Biochemist: The target is a DUF190 domain-containing protein, or possibly one domain of it: MRGFLVIFFTQQSRRHQGKMLGDWIVDLAKEMGLRGATLSTGIEGFGHTGRLHSSHFFEFADQPTEIRMAITEDESDRLFKRLEAEDFSVFFIKTPIEMGSVGKNTNGPHSA

The starting binder is an antibody Fv: VH: QITLKESGPTLVKPTQTLTLTCTVSGFSLTDKFVHWIRQPPGKALEWLGVILLNGNAKYNAAFMSRLTITKDNSKNQVVLTMNNMDPVDTATYYCARQSSDFIGFAYWGQGTLVTVSS VL: DIQMTQSPSSLSASVGDRVTITCKASQDIFRFLAWYQQKPGKAPKLLIYDGTNRQTGVPDRFSGSGYGTDFTFTISSLQPEDIATYFCQQNLELASTFGQGTKLEIK

Where do they meet?

Structural biologist: All structures and outcomes here are predictions from a model, not experimental measurements. Numbering is sequential along each chain, and I call antibody residues heavy or light.

The site comprises target L28, E31, M32, R78, K81, R82, E84 and A85 in helices, and Q17, E86, D87 and F88 in loops. The light chain covers the helical part, with light F32, N91 and L92 gathered around target R82. Heavy CDR-H3 also reaches that arginine, while CDR-H1 faces the acidic loop. Each trial is compared with the reference, meaning the best design so far.

Biochemist: What does heavy I to P at position 103 do?

Structural biologist: This CDR-H3 isoleucine rests against target R82. With proline the modelled interface improves greatly, and the variant becomes the reference. Proline only grazes target Q17 and R82, so contacts don't explain the gain. Its compact ring restricts the backbone and may hold the loop in a suitable shape.

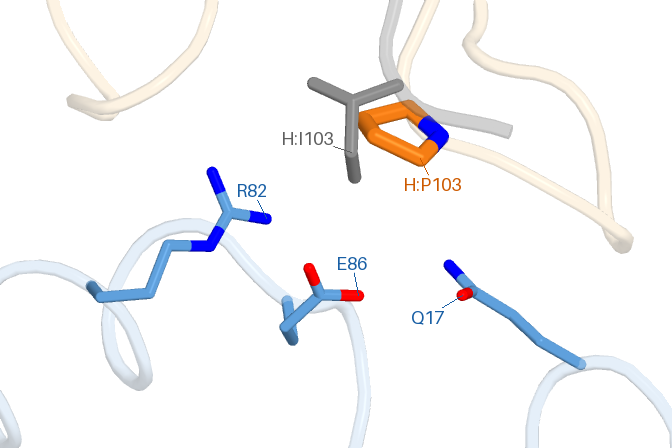
Heavy I to P at position 103, with the old side chain gray, the new one orange, and target Q17, R82 and E86 blue. In every panel, a dashed line is a polar contact in that particular model; the description keeps to bonds found in a majority of the models.

Biochemist: And heavy D to Q at position 101?

Structural biologist: The aspartate, also in CDR-H3, just brushes target Q17. The mutation is predicted to be harmless but no help, so the reference stays. Glutamine skims target Q17 and G18, probably too lightly for the lost charge to matter.

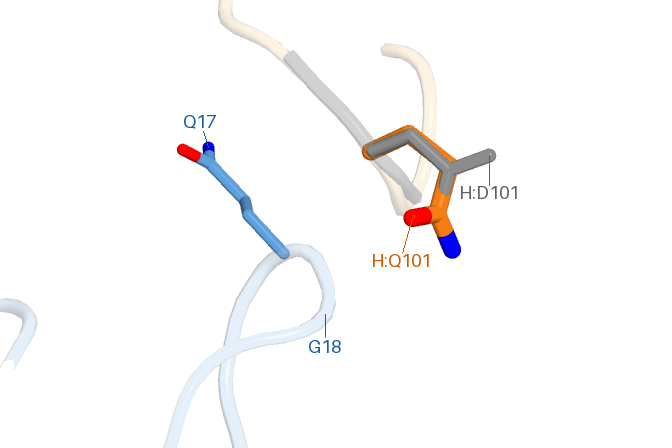
Heavy D to Q at position 101, near target Q17 and G18.

Biochemist: What about light L to Q at position 92?

Structural biologist: This CDR-L3 leucine lies against target R82 and hydrogen bonds to it through the backbone. Glutamine is strongly disfavored by the calculation and is dropped. The variant cannot be placed reliably on the target, so its contacts are unknown. A polar amide may be a poor substitute for leucine's nonpolar surface.

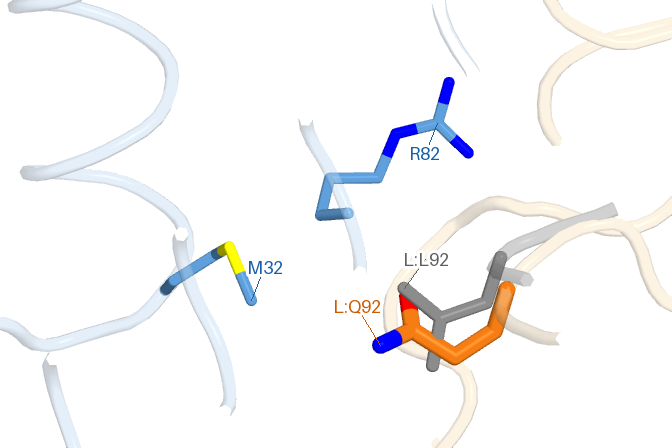
Light L to Q at position 92, overlaid on the reference pose with target M32 and R82.

Biochemist: How does heavy F to M at position 33 fare?

Structural biologist: The CDR-H1 phenylalanine leans on target E86 and D87. The modelled interaction gets stronger, and methionine is carried forward. It contacts target A85 and D87 and forms a backbone hydrogen bond with D87, which heavy L53 now reaches too. Replacing the rigid ring probably lets the heavy chain settle against this loop.

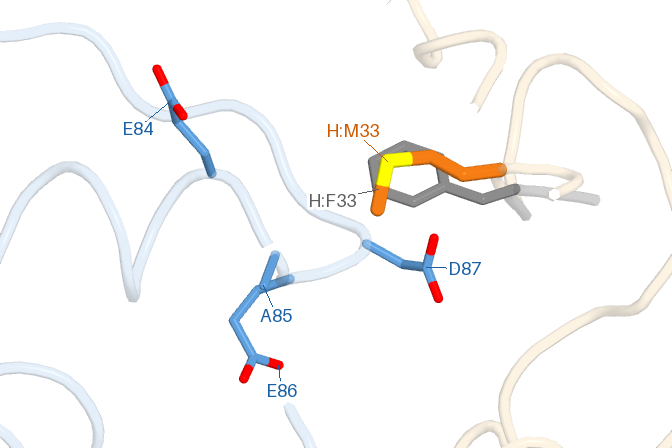
Heavy F to M at position 33, beside target E84, A85, E86 and D87.

Biochemist: What happens with heavy F to I at position 102?

Structural biologist: This CDR-H3 residue has only marginal contact with target Q17. The modelled interface deteriorates, so phenylalanine stays. Isoleucine makes the same faint contact, leaving the loss unexplained, though the ring might support the loop's own structure.

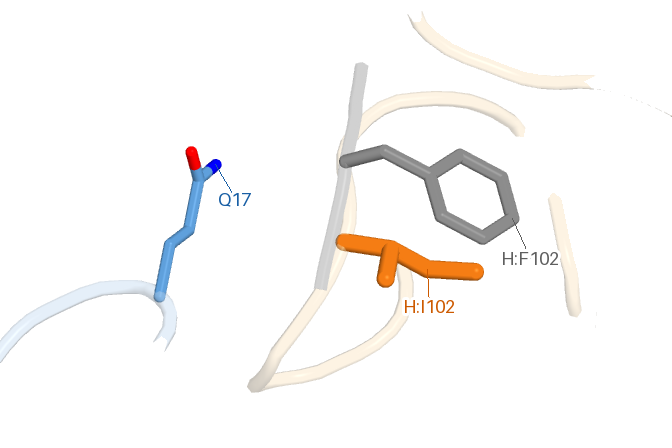
Heavy F to I at position 102, with target Q17.

Biochemist: And light R to D at position 31?

Structural biologist: The CDR-L1 arginine lies along target E31 and forms a salt bridge with it. Aspartate is predicted to destabilize the complex severely and is not kept. No dependable binding geometry emerges. The likely cause is that an attraction gives way to repulsion between two carboxylates.

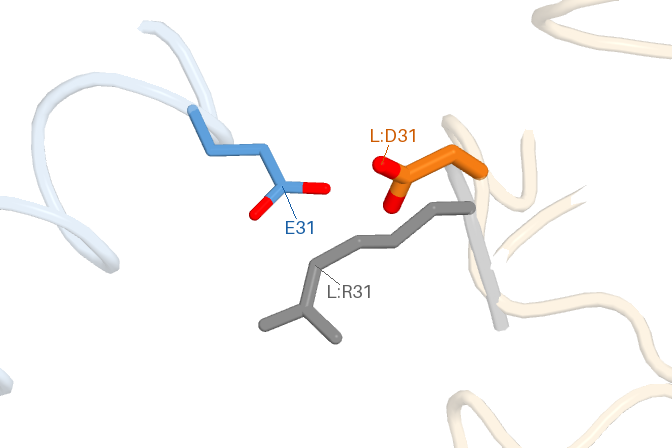
Light R to D at position 31, with target E31.

Biochemist: What does heavy M to D at position 33 give?

Structural biologist: Methionine touches target A85 and D87, with its backbone bond to the latter. This mutation is predicted to be very harmful, so methionine remains. The model cannot position the variant with confidence. I suspect a negative charge is unwelcome beside target E84, E86 and D87.

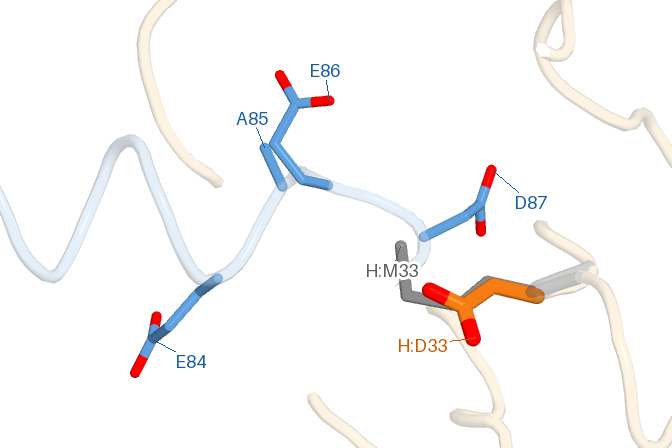
Heavy M to D at position 33, superimposed on the reference pose with target E84, A85, E86 and D87.

Biochemist: How about light R to T at position 31?

Structural biologist: The reference still has the arginine paired with target E31. The modelled interaction gets much weaker, and threonine is set aside. It does hydrogen bond to that glutamate, but the salt bridge and packing are gone. Since a neutral residue also fares badly, arginine's positive charge, its reach or both seem to matter.

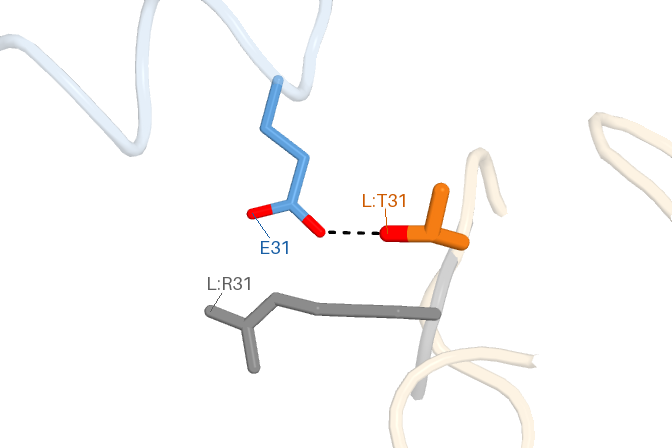
Light R to T at position 31, facing target E31.

Biochemist: And light L to F at position 92?

Structural biologist: Leucine meets target R82 through packing and a backbone hydrogen bond. Phenylalanine is predicted to stabilize the complex and joins the reference. It retains both interactions and extends to target M32 and R78, while light Q27 gains a hydrogen bond to R78. Alongside the glutamine result, this suggests a preference for broad nonpolar surface, which can cover methionine and the hydrocarbon stems of arginines.

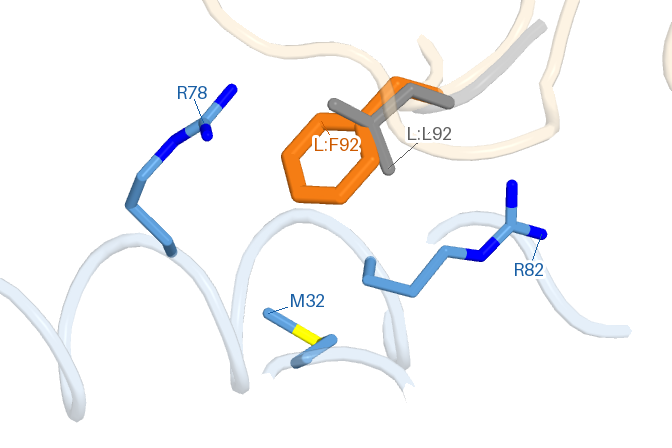
Light L to F at position 92, among target M32, R78 and R82.

Biochemist: What comes of light S to F at position 96?

Structural biologist: This CDR-L3 serine has no consistent contact with the target. The modelled interface is about as good as before, and the reference stands. Phenylalanine reaches target A85, and heavy M33 picks up target E86, so added contact need not bring a predicted benefit.

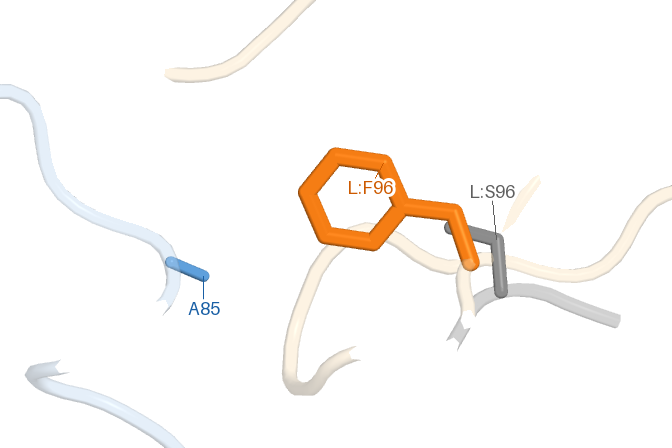
Light S to F at position 96, near target A85.

Biochemist: And heavy F to L at position 105?

Structural biologist: This CDR-H3 phenylalanine makes no lasting contact with the target. Leucine is neither favored nor disfavored by the calculation and isn't adopted. It also stays clear of the target, and presumably fills the same role within the antibody.

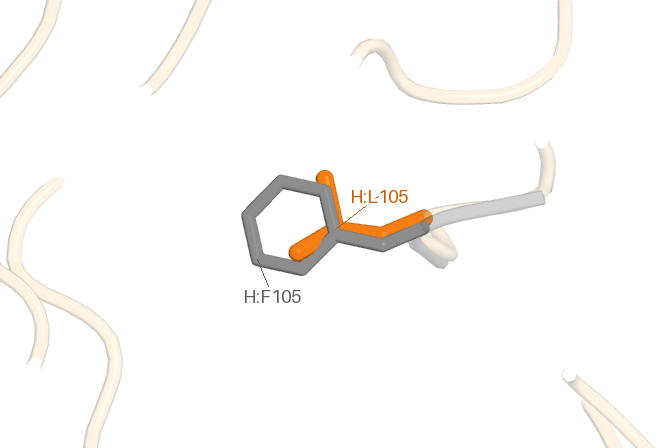
Heavy F to L at position 105, with no target residue near enough to show.

Biochemist: What about heavy P to W at position 103?

Structural biologist: In the current reference, proline only brushes target R82. The modelled interface deteriorates sharply, so proline is retained. Tryptophan actually touches more, pressing on target R82 and E86 and hydrogen bonding to E86. Its bulk may disturb the fit, or the loop may need proline's constraint, which isoleucine also lacks.

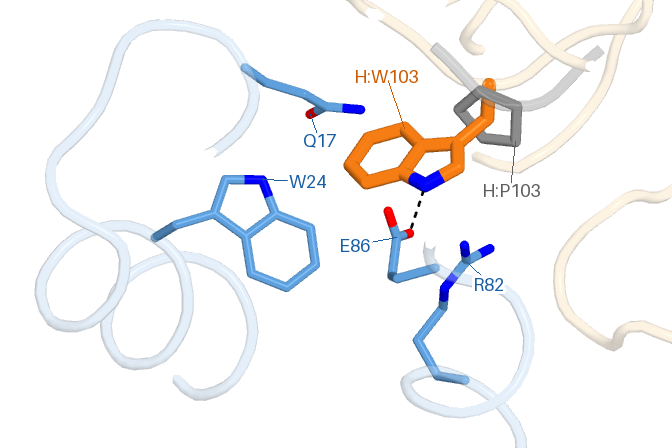
Heavy P to W at position 103, with target Q17, W24, R82 and E86.

Biochemist: How does heavy M to N at position 33 compare?

Structural biologist: Methionine now sits against target D87 and keeps its backbone bond there. The modelled interaction is about equally strong, so the reference holds. Asparagine also contacts and hydrogen bonds to D87, although heavy L53 loses touch with that residue and heavy K58 loses a salt bridge to target E84. Asparagine resembles aspartate in shape, which points to charge as aspartate's problem.

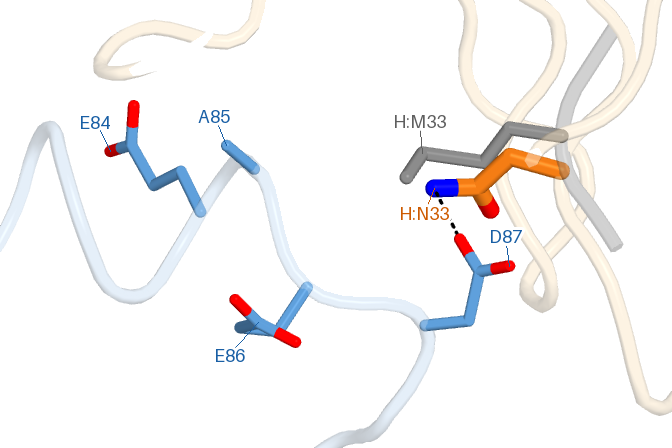
Heavy M to N at position 33, beside target E84, A85, E86 and D87.

Biochemist: And heavy D to S at position 101?

Structural biologist: Aspartate still makes glancing contact with target Q17. Serine is predicted to be harmless, without a gain to carry forward. It grazes the same residue. As with glutamine, the position seems to ask little of its side chain.

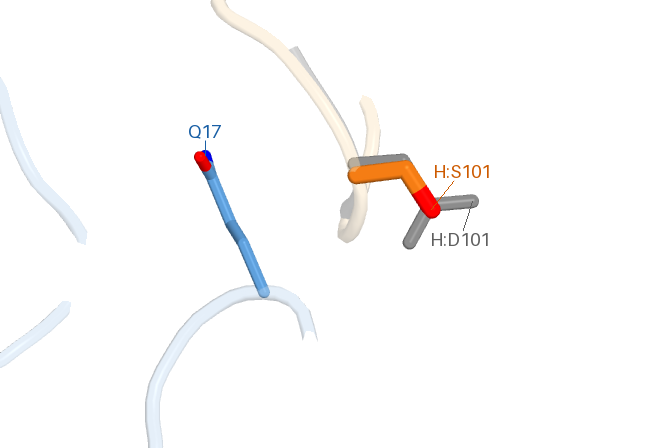
Heavy D to S at position 101, near target Q17.

Biochemist: What does heavy Q to K at position 98 do?

Structural biologist: This CDR-H3 glutamine scarcely reaches target A85. The modelled interface neither improves nor deteriorates, and glutamine stays. Lysine lightly touches target A85 and D87 but forms no salt bridge, perhaps why the complementary charge earns nothing.

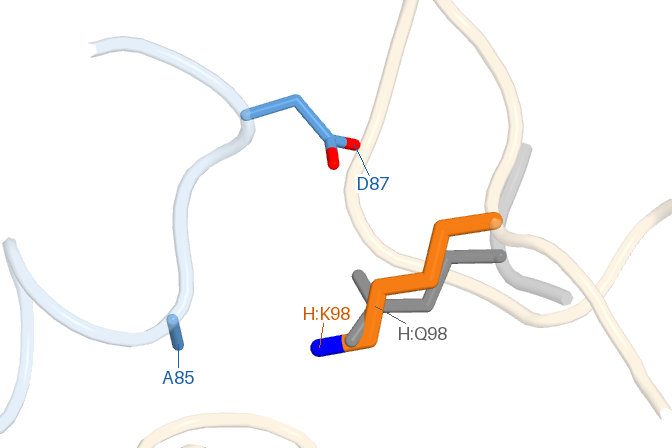
Heavy Q to K at position 98, with target A85 and D87.

Biochemist: And light E to F at position 93?

Structural biologist: The CDR-L3 glutamate lies against target K81. The mutation is predicted to be harmful and is left out. Phenylalanine contacts the same lysine, so the loss may reflect a missing charge attraction, although no salt bridge is modelled for the glutamate.

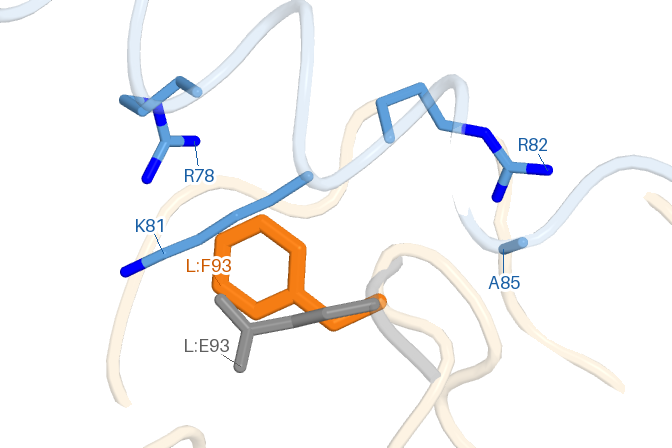
Light E to F at position 93, with target R78, K81, R82 and A85.

Biochemist: What happens with heavy Q to T at position 98?

Structural biologist: Glutamine again has just its faint contact with target A85. The predicted stability of the complex hardly moves, so the reference is unchanged. Threonine hydrogen bonds to target D87, and heavy K32 regains a salt bridge to D87 that it has in the starting design. The cost of stripping water from these polar groups may offset their new bonds.

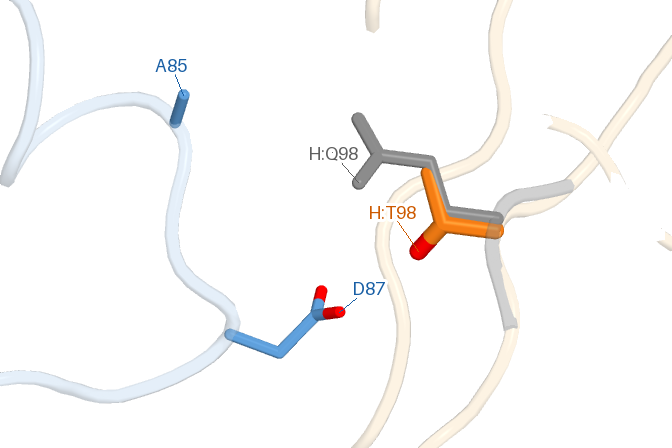
Heavy Q to T at position 98, near target A85 and D87.

Biochemist: How about heavy K to H at position 32?

Structural biologist: In the reference, this CDR-H1 lysine rests on target D87 without that salt bridge. Histidine is predicted to be harmless, but no better, and isn't taken up. It makes only slight contact with D87, suggesting that the lysine's packing contributes little.

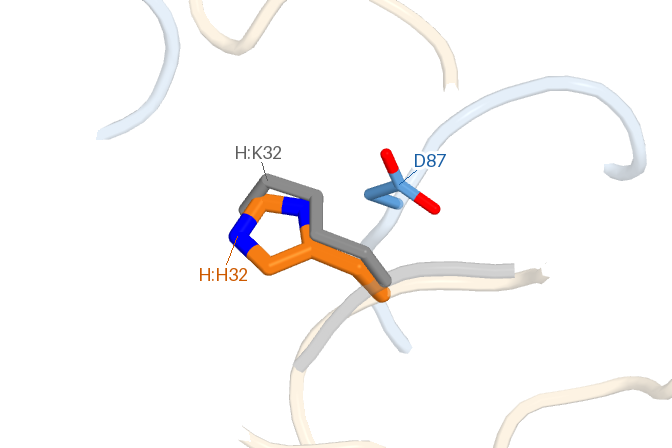
Heavy K to H at position 32, beside target D87.

Biochemist: Which design comes out best overall?

Structural biologist: The one combining heavy I to P at position 103, heavy F to M at position 33 and light L to F at position 92. It is strongly favored over the start by the calculation, and its interface is predicted with confidence.

Its sequence is: VH: QITLKESGPTLVKPTQTLTLTCTVSGFSLTDKMVHWIRQPPGKALEWLGVILLNGNAKYNAAFMSRLTITKDNSKNQVVLTMNNMDPVDTATYYCARQSSDFPGFAYWGQGTLVTVSS VL: DIQMTQSPSSLSASVGDRVTITCKASQDIFRFLAWYQQKPGKAPKLLIYDGTNRQTGVPDRFSGSGYGTDFTFTISSLQPEDIATYFCQQNFELASTFGQGTKLEIK

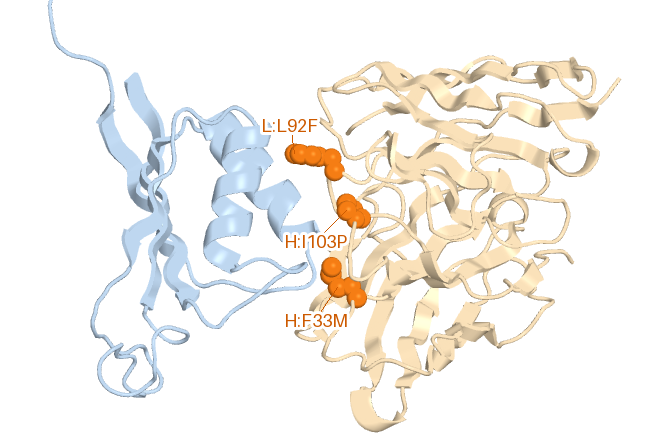
The whole final complex, with the target pale blue, the binder pale orange and the side chains that differ from the start as orange spheres.

Biochemist: So what does this target want from a binder?

Structural biologist: On the helices, the predictions favor nonpolar cover with complementary charges nearby. Light F30, F32 and F92 together cover target L28, M32, R78 and R82, light L94 meets target E84 and A85, and backbone hydrogen bonds link light N91 and F92 to target R82. Light 92 does best with an aromatic ring, light 31 with arginine opposite target E31, and light 93 with glutamate beside target K81.

At the acidic loop, they favor an uncharged, nonaromatic residue at heavy 33, either methionine or asparagine, hydrogen bonded to target D87. In CDR-H3 they favor heavy P103 and F102, although neither makes much contact. Heavy 32, 98, 101 and 105 and light 96 tolerate the substitutions tried.

The predictions argue against giving up light R31, putting a polar amide at light 92, placing a negative charge at heavy 33 or adding bulk at heavy 103, even when that bulk brings new contacts.